Side-chain requirements of a nanobody directed at a response regulator receiver domain

The target is a response regulator receiver domain-containing protein from Pseudomonadota. The modelled site consists largely of loops, with neighbouring helix and strand residues, and combines a cluster of aspartates, a lysine and exposed nonpolar side chains.

Target sequence: MIGKMATKKILIVDDNEEVRNLIFLSLNMMSYDLYQAGDSDQATSQFEKQLPDLVVLDIMLPGDKSGLDLCAEFKKNGKHNCKIILLSAMSQPADISKGYDAGADAYITKPFSPMALIREIHKLAR

Starting nanobody (VHH): EVQLVESGGGQVETGGSLRLSCQASGSLSDFYRMAWFRQRPGKEREFVATIIISDGRTTYGSSVKGRFTISRDNAKSTVYLQMNSLKPEDTAVYYCYAKYRFGDSWGQGTQVTVSS

Here is the predicted structure of the unmutated complex.
């Protein structure tokens, strides 16, 4: 039985609705409360409203704030010890280091496997 | 892997114009979105403009809105950035970007230098 008191909240931030929906459907069979955002403003609003335990965050979002900016803001302003997974096509060691310097708990390079992402979500959401 | 090749960069005076092109090795219909990002000296890559391939909707960064226009030519598998009223602050390496279902691709970048 999936316990309601142990239910983790996951926010998925990616501007591609099809990717968000695929990840959502893949996780929906598990005991998570799932939320979505398609841009940085929606991501900030959902973060403040829902207080997610984990955020999957695409770095290259449209708008004036990148996923790196959001990661730093969420870690600075997150009162609930939120975990953050960054998604990025930039795979050089310096790029990955910048992600962790911004506060990321994991960094997944693109192209990514949905299965690998789901495993990382499960690992960090515990 | 999709190849993206930028062209059209160069040096231009303040107030001038340039048109950047980004040609994709495949059909534009393979992408959800194409975009331009730029990296100014000492700064991180920042968003400039994007176009959703399916419907042509565009979004612009606040510092370029009203001066830059993104467009596409599906027959040539090419996306353009028309840059008008250029300022020294627009000096950067401009990167073409394409987003598809589970990944994205970057071009190698083209330098734009705006002199005083």
């Amino acid at each position: 039985m999936i316990g309601k008191m142990a239910t983790k909240k996951i926010l998925i931030v990616d501007d591609n609705e099809e990717v968000r929906n695929l990840i959502f459907l893949s996780l929906n069979m598990m005991s998570y409360d799932l939320y979505q955002a398609g841009d940085s403003d929606q991501a900030t609003s959902q973060f403040e409203k829902q207080l997610p335990d984990l955020v999957v965050l695409d770095i290259m979002l449209p708008g004036d704030k990148s996923g790196l900016d959001l990661c730093a803001e969420f870690k600075k302003n997150g009162k609930h010890n939120c975990k953050i997974i960054l998604l990025s096509a930039m795979s050089q060691p310096a790029d990955i280091s910048k992600g962790y310097d911004a506060g990321a708990d994991a960094y997944i390079t693109k192209p990514f496997s949905p299965m690998a992402l789901i495993r990382e979500i499960h690992k960090l959401a515990r | 892997e999709v190849q993206l090749v930028e062209s059209g960069g160069g040096q231009v005076e303040t107030g001038g114009s340039l048109r950047l092109s980004c040609q994709a090795s495949g059909s534009l219909s393979d992408f959800y979105r194409m975009a331009w990002f730029r990296q100014r000296p000492g700064k991180e890559r920042e968003f400039v403009a994007t176009i959703i391939i399916s419907d042509g909707r565009t979004t612009y960064g606040s510092s370029v809105k009203g001066r830059f226009t993104i467009s596409r030519d599906n027959a040539k598998s090419t996306v353009y950035l028309q840059m008008n009223s250029l300022k020294p602050e627009d000096t950067a390496v401009y990167y073409c970007y394409a987003k598809y279902r589970f990944g994205d691709s970057w071009g190698q970048g083209t330098q734009v230098t705006v002199s005083s």

All structures and binding outcomes here are computed, and none comes from an experiment. Numbering runs sequentially along each chain rather than following an antibody scheme. Each candidate carries substitutions in the parent, the best nanobody so far, and is compared with it.

Initially, the nanobody's CDR1 and CDR3 meet the target's acidic cluster of Asp14, Asp15 and Asp58, while its framework lies against target Met60, Pro62, Gly63, Asp64 and Lys98.

The first candidate changes arginine 33 to lysine in CDR1 and aspartate 104 to phenylalanine in CDR3, and is a poorer predicted binder. In the parent, Arg33 forms a salt bridge with target Asp15, and Asp104 forms one with target Lys110. Lysine keeps the charge at 33, whereas phenylalanine removes it at 104, but no reliable pose emerges and the effects cannot be separated.

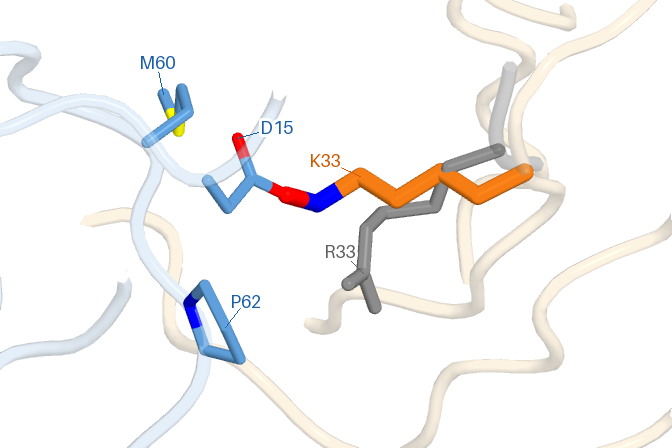
Arginine 33 to lysine near target Asp15, Met60 and Pro62, with the old side chain gray, the new one orange and target residues blue. Throughout, dashed lines are the polar contacts of just the one model drawn; the text follows the consensus of the predictions, so the two can differ.

Changing aspartate 104 to leucine alone reduces predicted binding. The aspartate sits close to the like-charged target Asp58, so removing its charge could relieve repulsion, but it also forfeits the bridge to Lys110. The pose is uncertain, yet the outcome suggests that the bridge matters more.

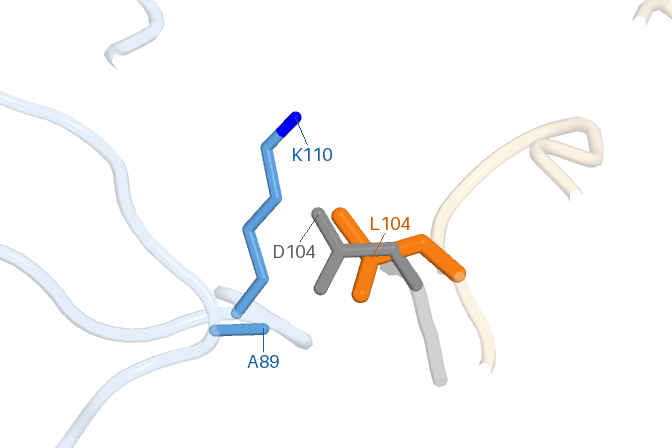
Aspartate 104 to leucine, with target Ala89 and Lys110.

In CDR1, tyrosine 32 to tryptophan is predicted to be neutral. Tyrosine rests against target Asp15 and Asn16 and hydrogen-bonds to the Asp15 backbone. Tryptophan touches both and also bonds to Asp15, so one polar aromatic appears to replace another, although framework Glu44 loses its packing against target Lys98. The starting design remains the parent.

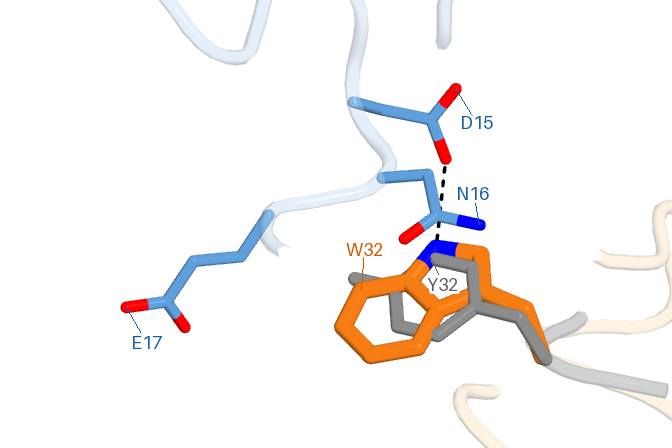
Tyrosine 32 to tryptophan, with target Asp15, Asn16 and Glu17.

A candidate combining lysine 99 to glutamine and phenylalanine 102 to valine, both in CDR3, scores below the parent. Lys99 bridges to target Asp14, Asp15 and Asp58, while Phe102 covers target Leu22, Phe112 and Pro114. Glutamine lacks the charge and valine offers less nonpolar surface. Either loss could be responsible, and the complex cannot be modelled with confidence.

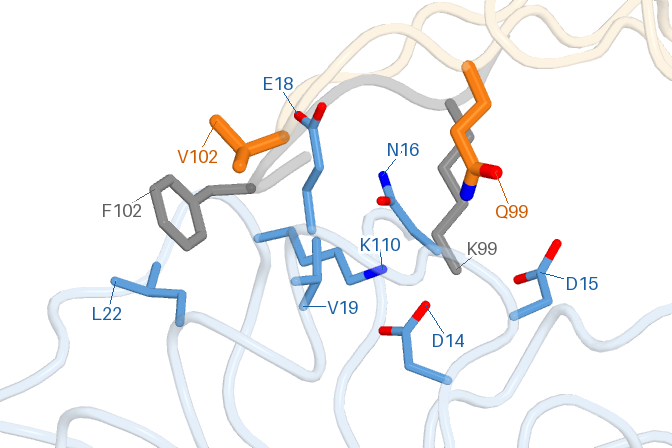
Lysine 99 to glutamine and phenylalanine 102 to valine, with target residues including Asp14, Asp15 and Leu22.

With arginine 101 to lysine and glycine 103 to aspartate in CDR3, predicted binding is improved. Arg101 only grazes target Asn16, Val19 and Leu22, whereas lysine forms a salt bridge with target Glu18. Gly103 scarcely reaches target Lys110, while aspartate rests against target Pro111, and the neighbouring Asp104 gains contact with target Ala89. The loop seems to engage more fully, though neither substitution can be credited alone. Both are carried forward in the new parent.

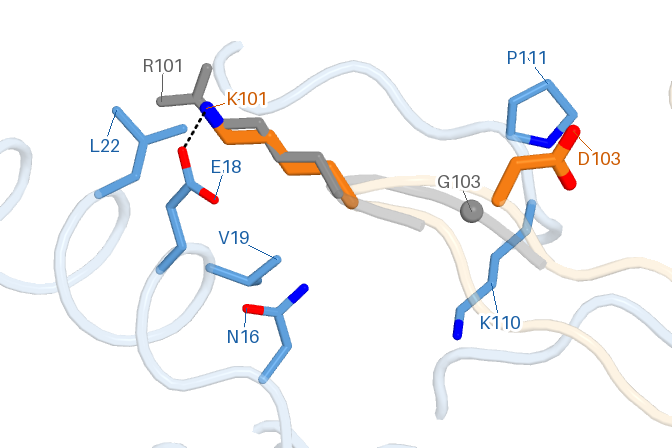
Arginine 101 to lysine and glycine 103 to aspartate, with target residues including Glu18, Lys110 and Pro111.

Lysine 99 to tyrosine is predicted to be deleterious. Tyrosine hydrogen-bonds to target Asp14 and touches Asn16, but cannot reproduce the salt bridges. The nanobody's Lys101 also loses target Glu18, and its Asp104 no longer packs against target Lys110. A new contact between Phe102 and target Ile23 apparently does not compensate for leaving the acidic cluster without this positive charge.

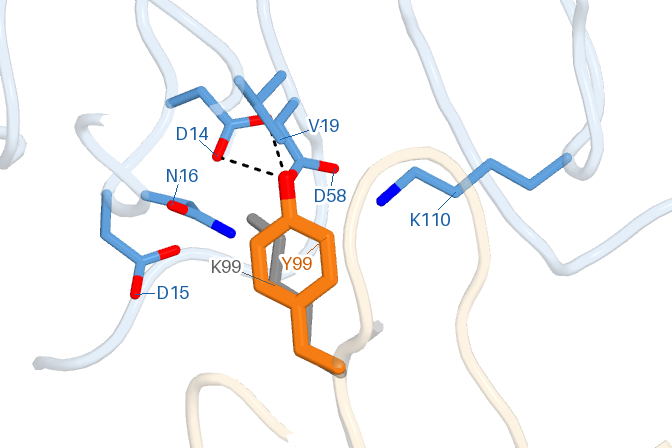
Lysine 99 to tyrosine, with target residues including Asp14, Asn16 and Asp58.

Tyrosine 32 to asparagine gives a much poorer predicted binder, with no dependable pose. Asparagine can form hydrogen bonds, but probably lacks the reach and broad surface with which tyrosine and tryptophan cover target Asp15 and Asn16.

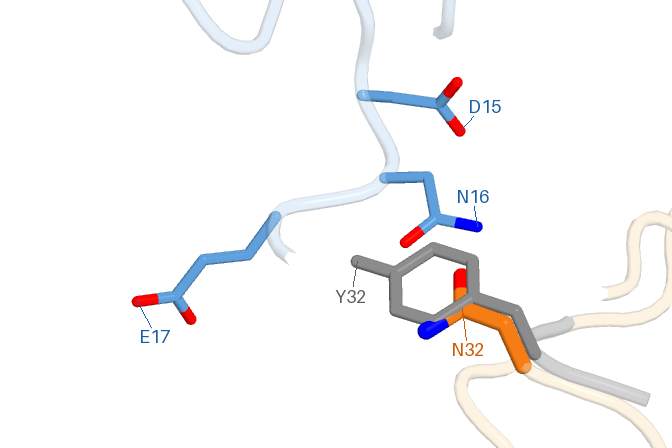
Tyrosine 32 to asparagine, with target Asp15, Asn16 and Glu17.

Predicted binding is sharply reduced by aspartate 104 to glycine. Removing the side chain gives up the salt bridge to target Lys110 and the means of packing against it and Ala89. Glycine may also loosen CDR3, although the model is too uncertain to show this.

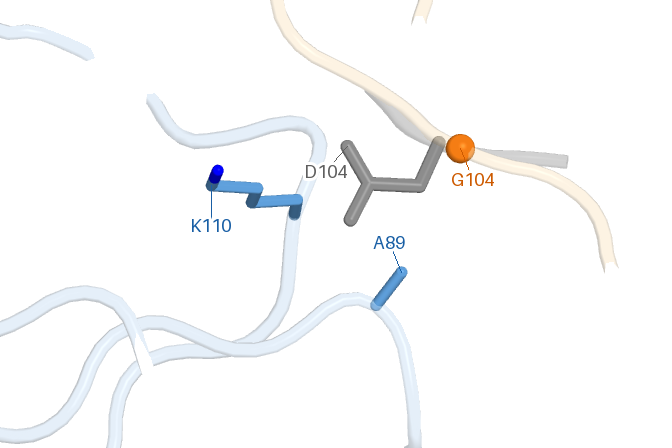
Aspartate 104 to glycine, with target Ala89 and Lys110.

The candidate with aspartate 104 to glutamate scores above the parent. Glutamate retains the Lys110 bridge and the Ala89 contact, and adds a hydrogen bond to the backbone of target Ala89. It remains near target Asp58, so the gain plausibly comes from a longer side chain placing the same charge more favourably. This candidate becomes the parent.

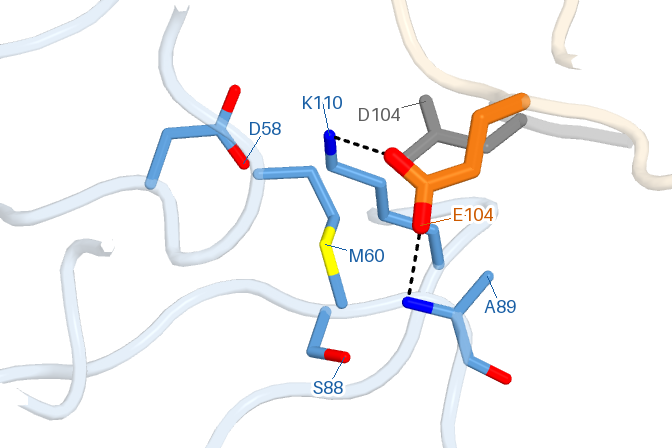
Aspartate 104 to glutamate, with target residues including Asp58, Ala89 and Lys110.

Tyrosine 32 to threonine is predicted to be strongly deleterious. No trustworthy pose is obtained, but the result suggests that a hydroxyl on a short, branched side chain cannot replace a ring lying against target Asp15 and Asn16.

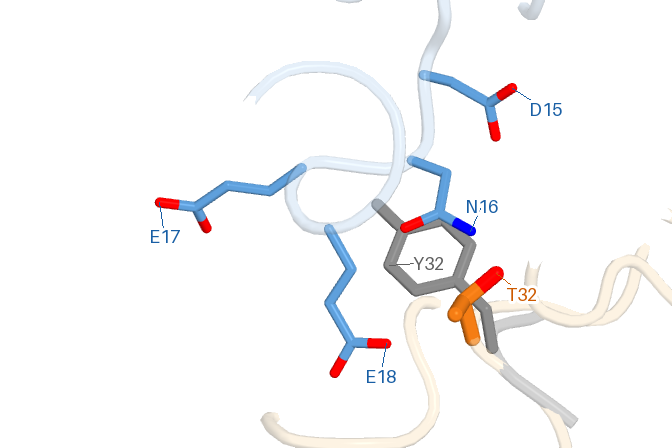
Tyrosine 32 to threonine, with target residues including Asp15 and Asn16.

Arginine 33 to histidine scores far below the parent. By this stage the arginine both bridges to target Asp15 and hydrogen-bonds to the backbone of target Met60. Histidine is shorter and mostly uncharged at neutral pH, so it probably cannot serve both partners, though its placement is unresolved.

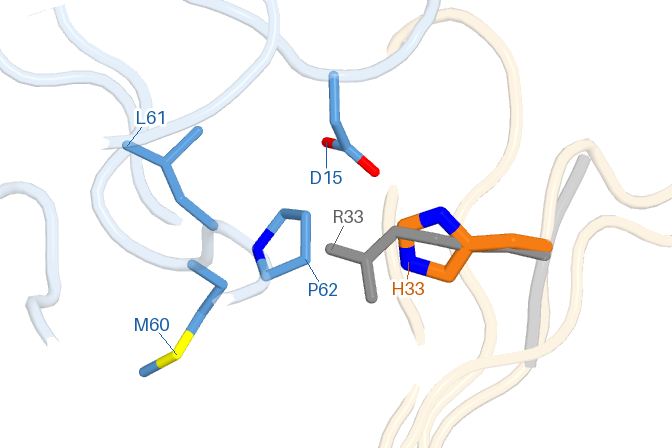
Arginine 33 to histidine, with target residues including Asp15 and Met60.

When tyrosine 32 to isoleucine accompanies arginine 33 to phenylalanine, predicted binding is greatly reduced. Neither new side chain can donate a hydrogen bond or pair with target Asp15, so this part of CDR1 presents nonpolar groups to an acidic loop. The pose is unreliable, and the individual contributions are unknown.

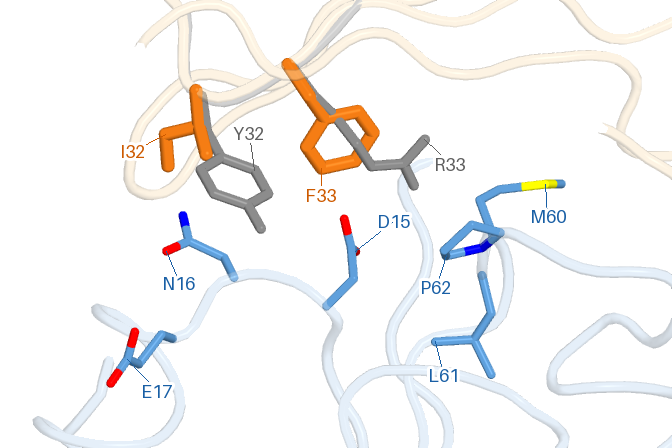
Tyrosine 32 to isoleucine and arginine 33 to phenylalanine, with the variant laid onto the earlier pose near target Asp15, Asn16 and Met60.

Pairing tyrosine 32 to aspartate with arginine 33 to tryptophan yields a far poorer predicted binder. Asp32 hydrogen-bonds to target Asn16 but brings a negative charge close to Asp15. Trp33 bonds to Asp15 and lies along target Met60, Leu61 and Pro62, without a salt bridge. The framework contacts also rearrange: Thr50 reaches target Pro62 and Gly63, Phe47 trades Pro62 for Asp64, and Ser62 loses its bonds to target Asp64. Reversing the local charge plausibly outweighs the new packing.

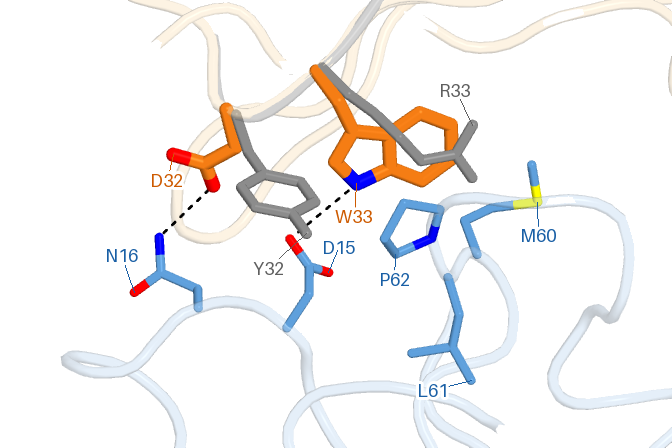
Tyrosine 32 to aspartate and arginine 33 to tryptophan, with the old binder laid onto the new pose near target Asp15, Asn16 and Met60.

At the base of CDR3, tyrosine 97 to glutamine is predicted to be beneficial. Tyrosine lies against target Met60, which glutamine only brushes, but framework Arg45 now reaches Met60 and Trp106 gains target Met90. Meanwhile, Lys99 loses its packing against target Asp15, and Glu104 its bond to the Ala89 backbone. The smaller residue may let the framework settle closer, although these mixed changes do not clearly explain the gain. Gln97 is carried forward.

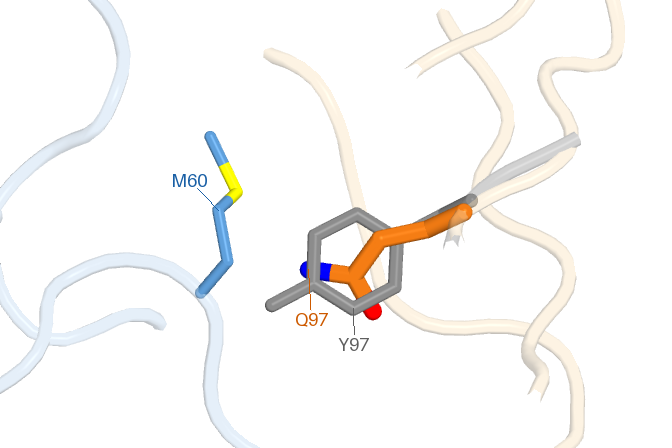
Tyrosine 97 to glutamine, with target Met60.

Lysine 99 to asparagine makes the nanobody a much poorer predicted binder, without a credible pose. The short, neutral amide cannot form salt bridges with target Asp14, Asp15 and Asp58. As with the other replacements here, loss of charge is the likely cost, even though lysine sits near the like-charged target Lys110.

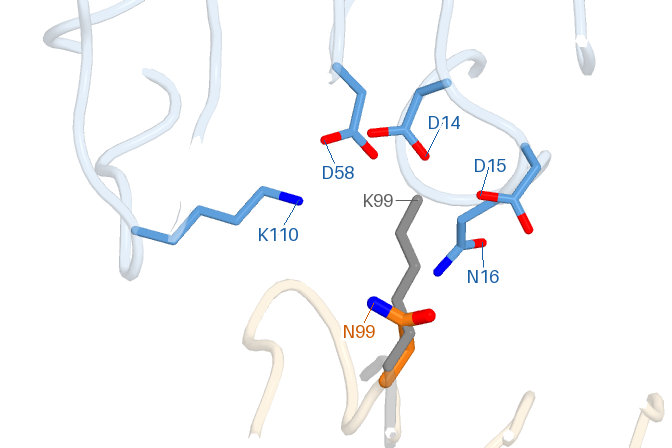
Lysine 99 to asparagine, with the variant laid onto the earlier pose near target Asp14, Asp15 and Asp58.

The best design carries Gln97, Lys101, Asp103 and Glu104. It is a far better predicted binder than the starting nanobody, and its interface is modelled with moderate confidence.

Final nanobody: EVQLVESGGGQVETGGSLRLSCQASGSLSDFYRMAWFRQRPGKEREFVATIIISDGRTTYGSSVKGRFTISRDNAKSTVYLQMNSLKPEDTAVYYCQAKYKFDESWGQGTQVTVSS

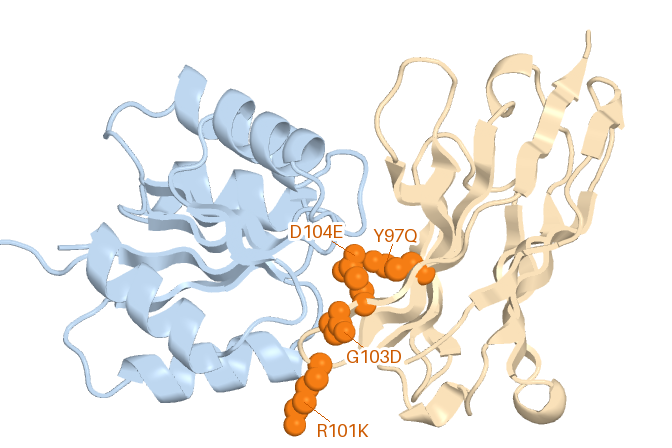
The whole final complex, with the target pale blue, the binder pale orange and side chains that differ from the start as orange spheres.

The predictions favour a binder that matches this site's charges: Lys99 against the target's aspartate cluster, Arg33 against Asp15 and the Met60 backbone, and an acid at 104, preferably glutamate, against Lys110. Position 32 suits a large aromatic able to hydrogen-bond, either tyrosine or tryptophan. Phe102 supplies nonpolar contact with target Val19, Leu22, Phe112 and Pro114, though it is never varied alone. Lys101 and Asp103 are favoured as a pair, but the bridge to target Glu18 is not seen in the final model. Glutamine is preferred to tyrosine at 97, with framework Phe37, Arg45 and Trp106 covering target Met60, and the latter two also Met90. The substitutions to avoid are those that remove the charge at 33, 99 or 104, or place a small side chain at 32.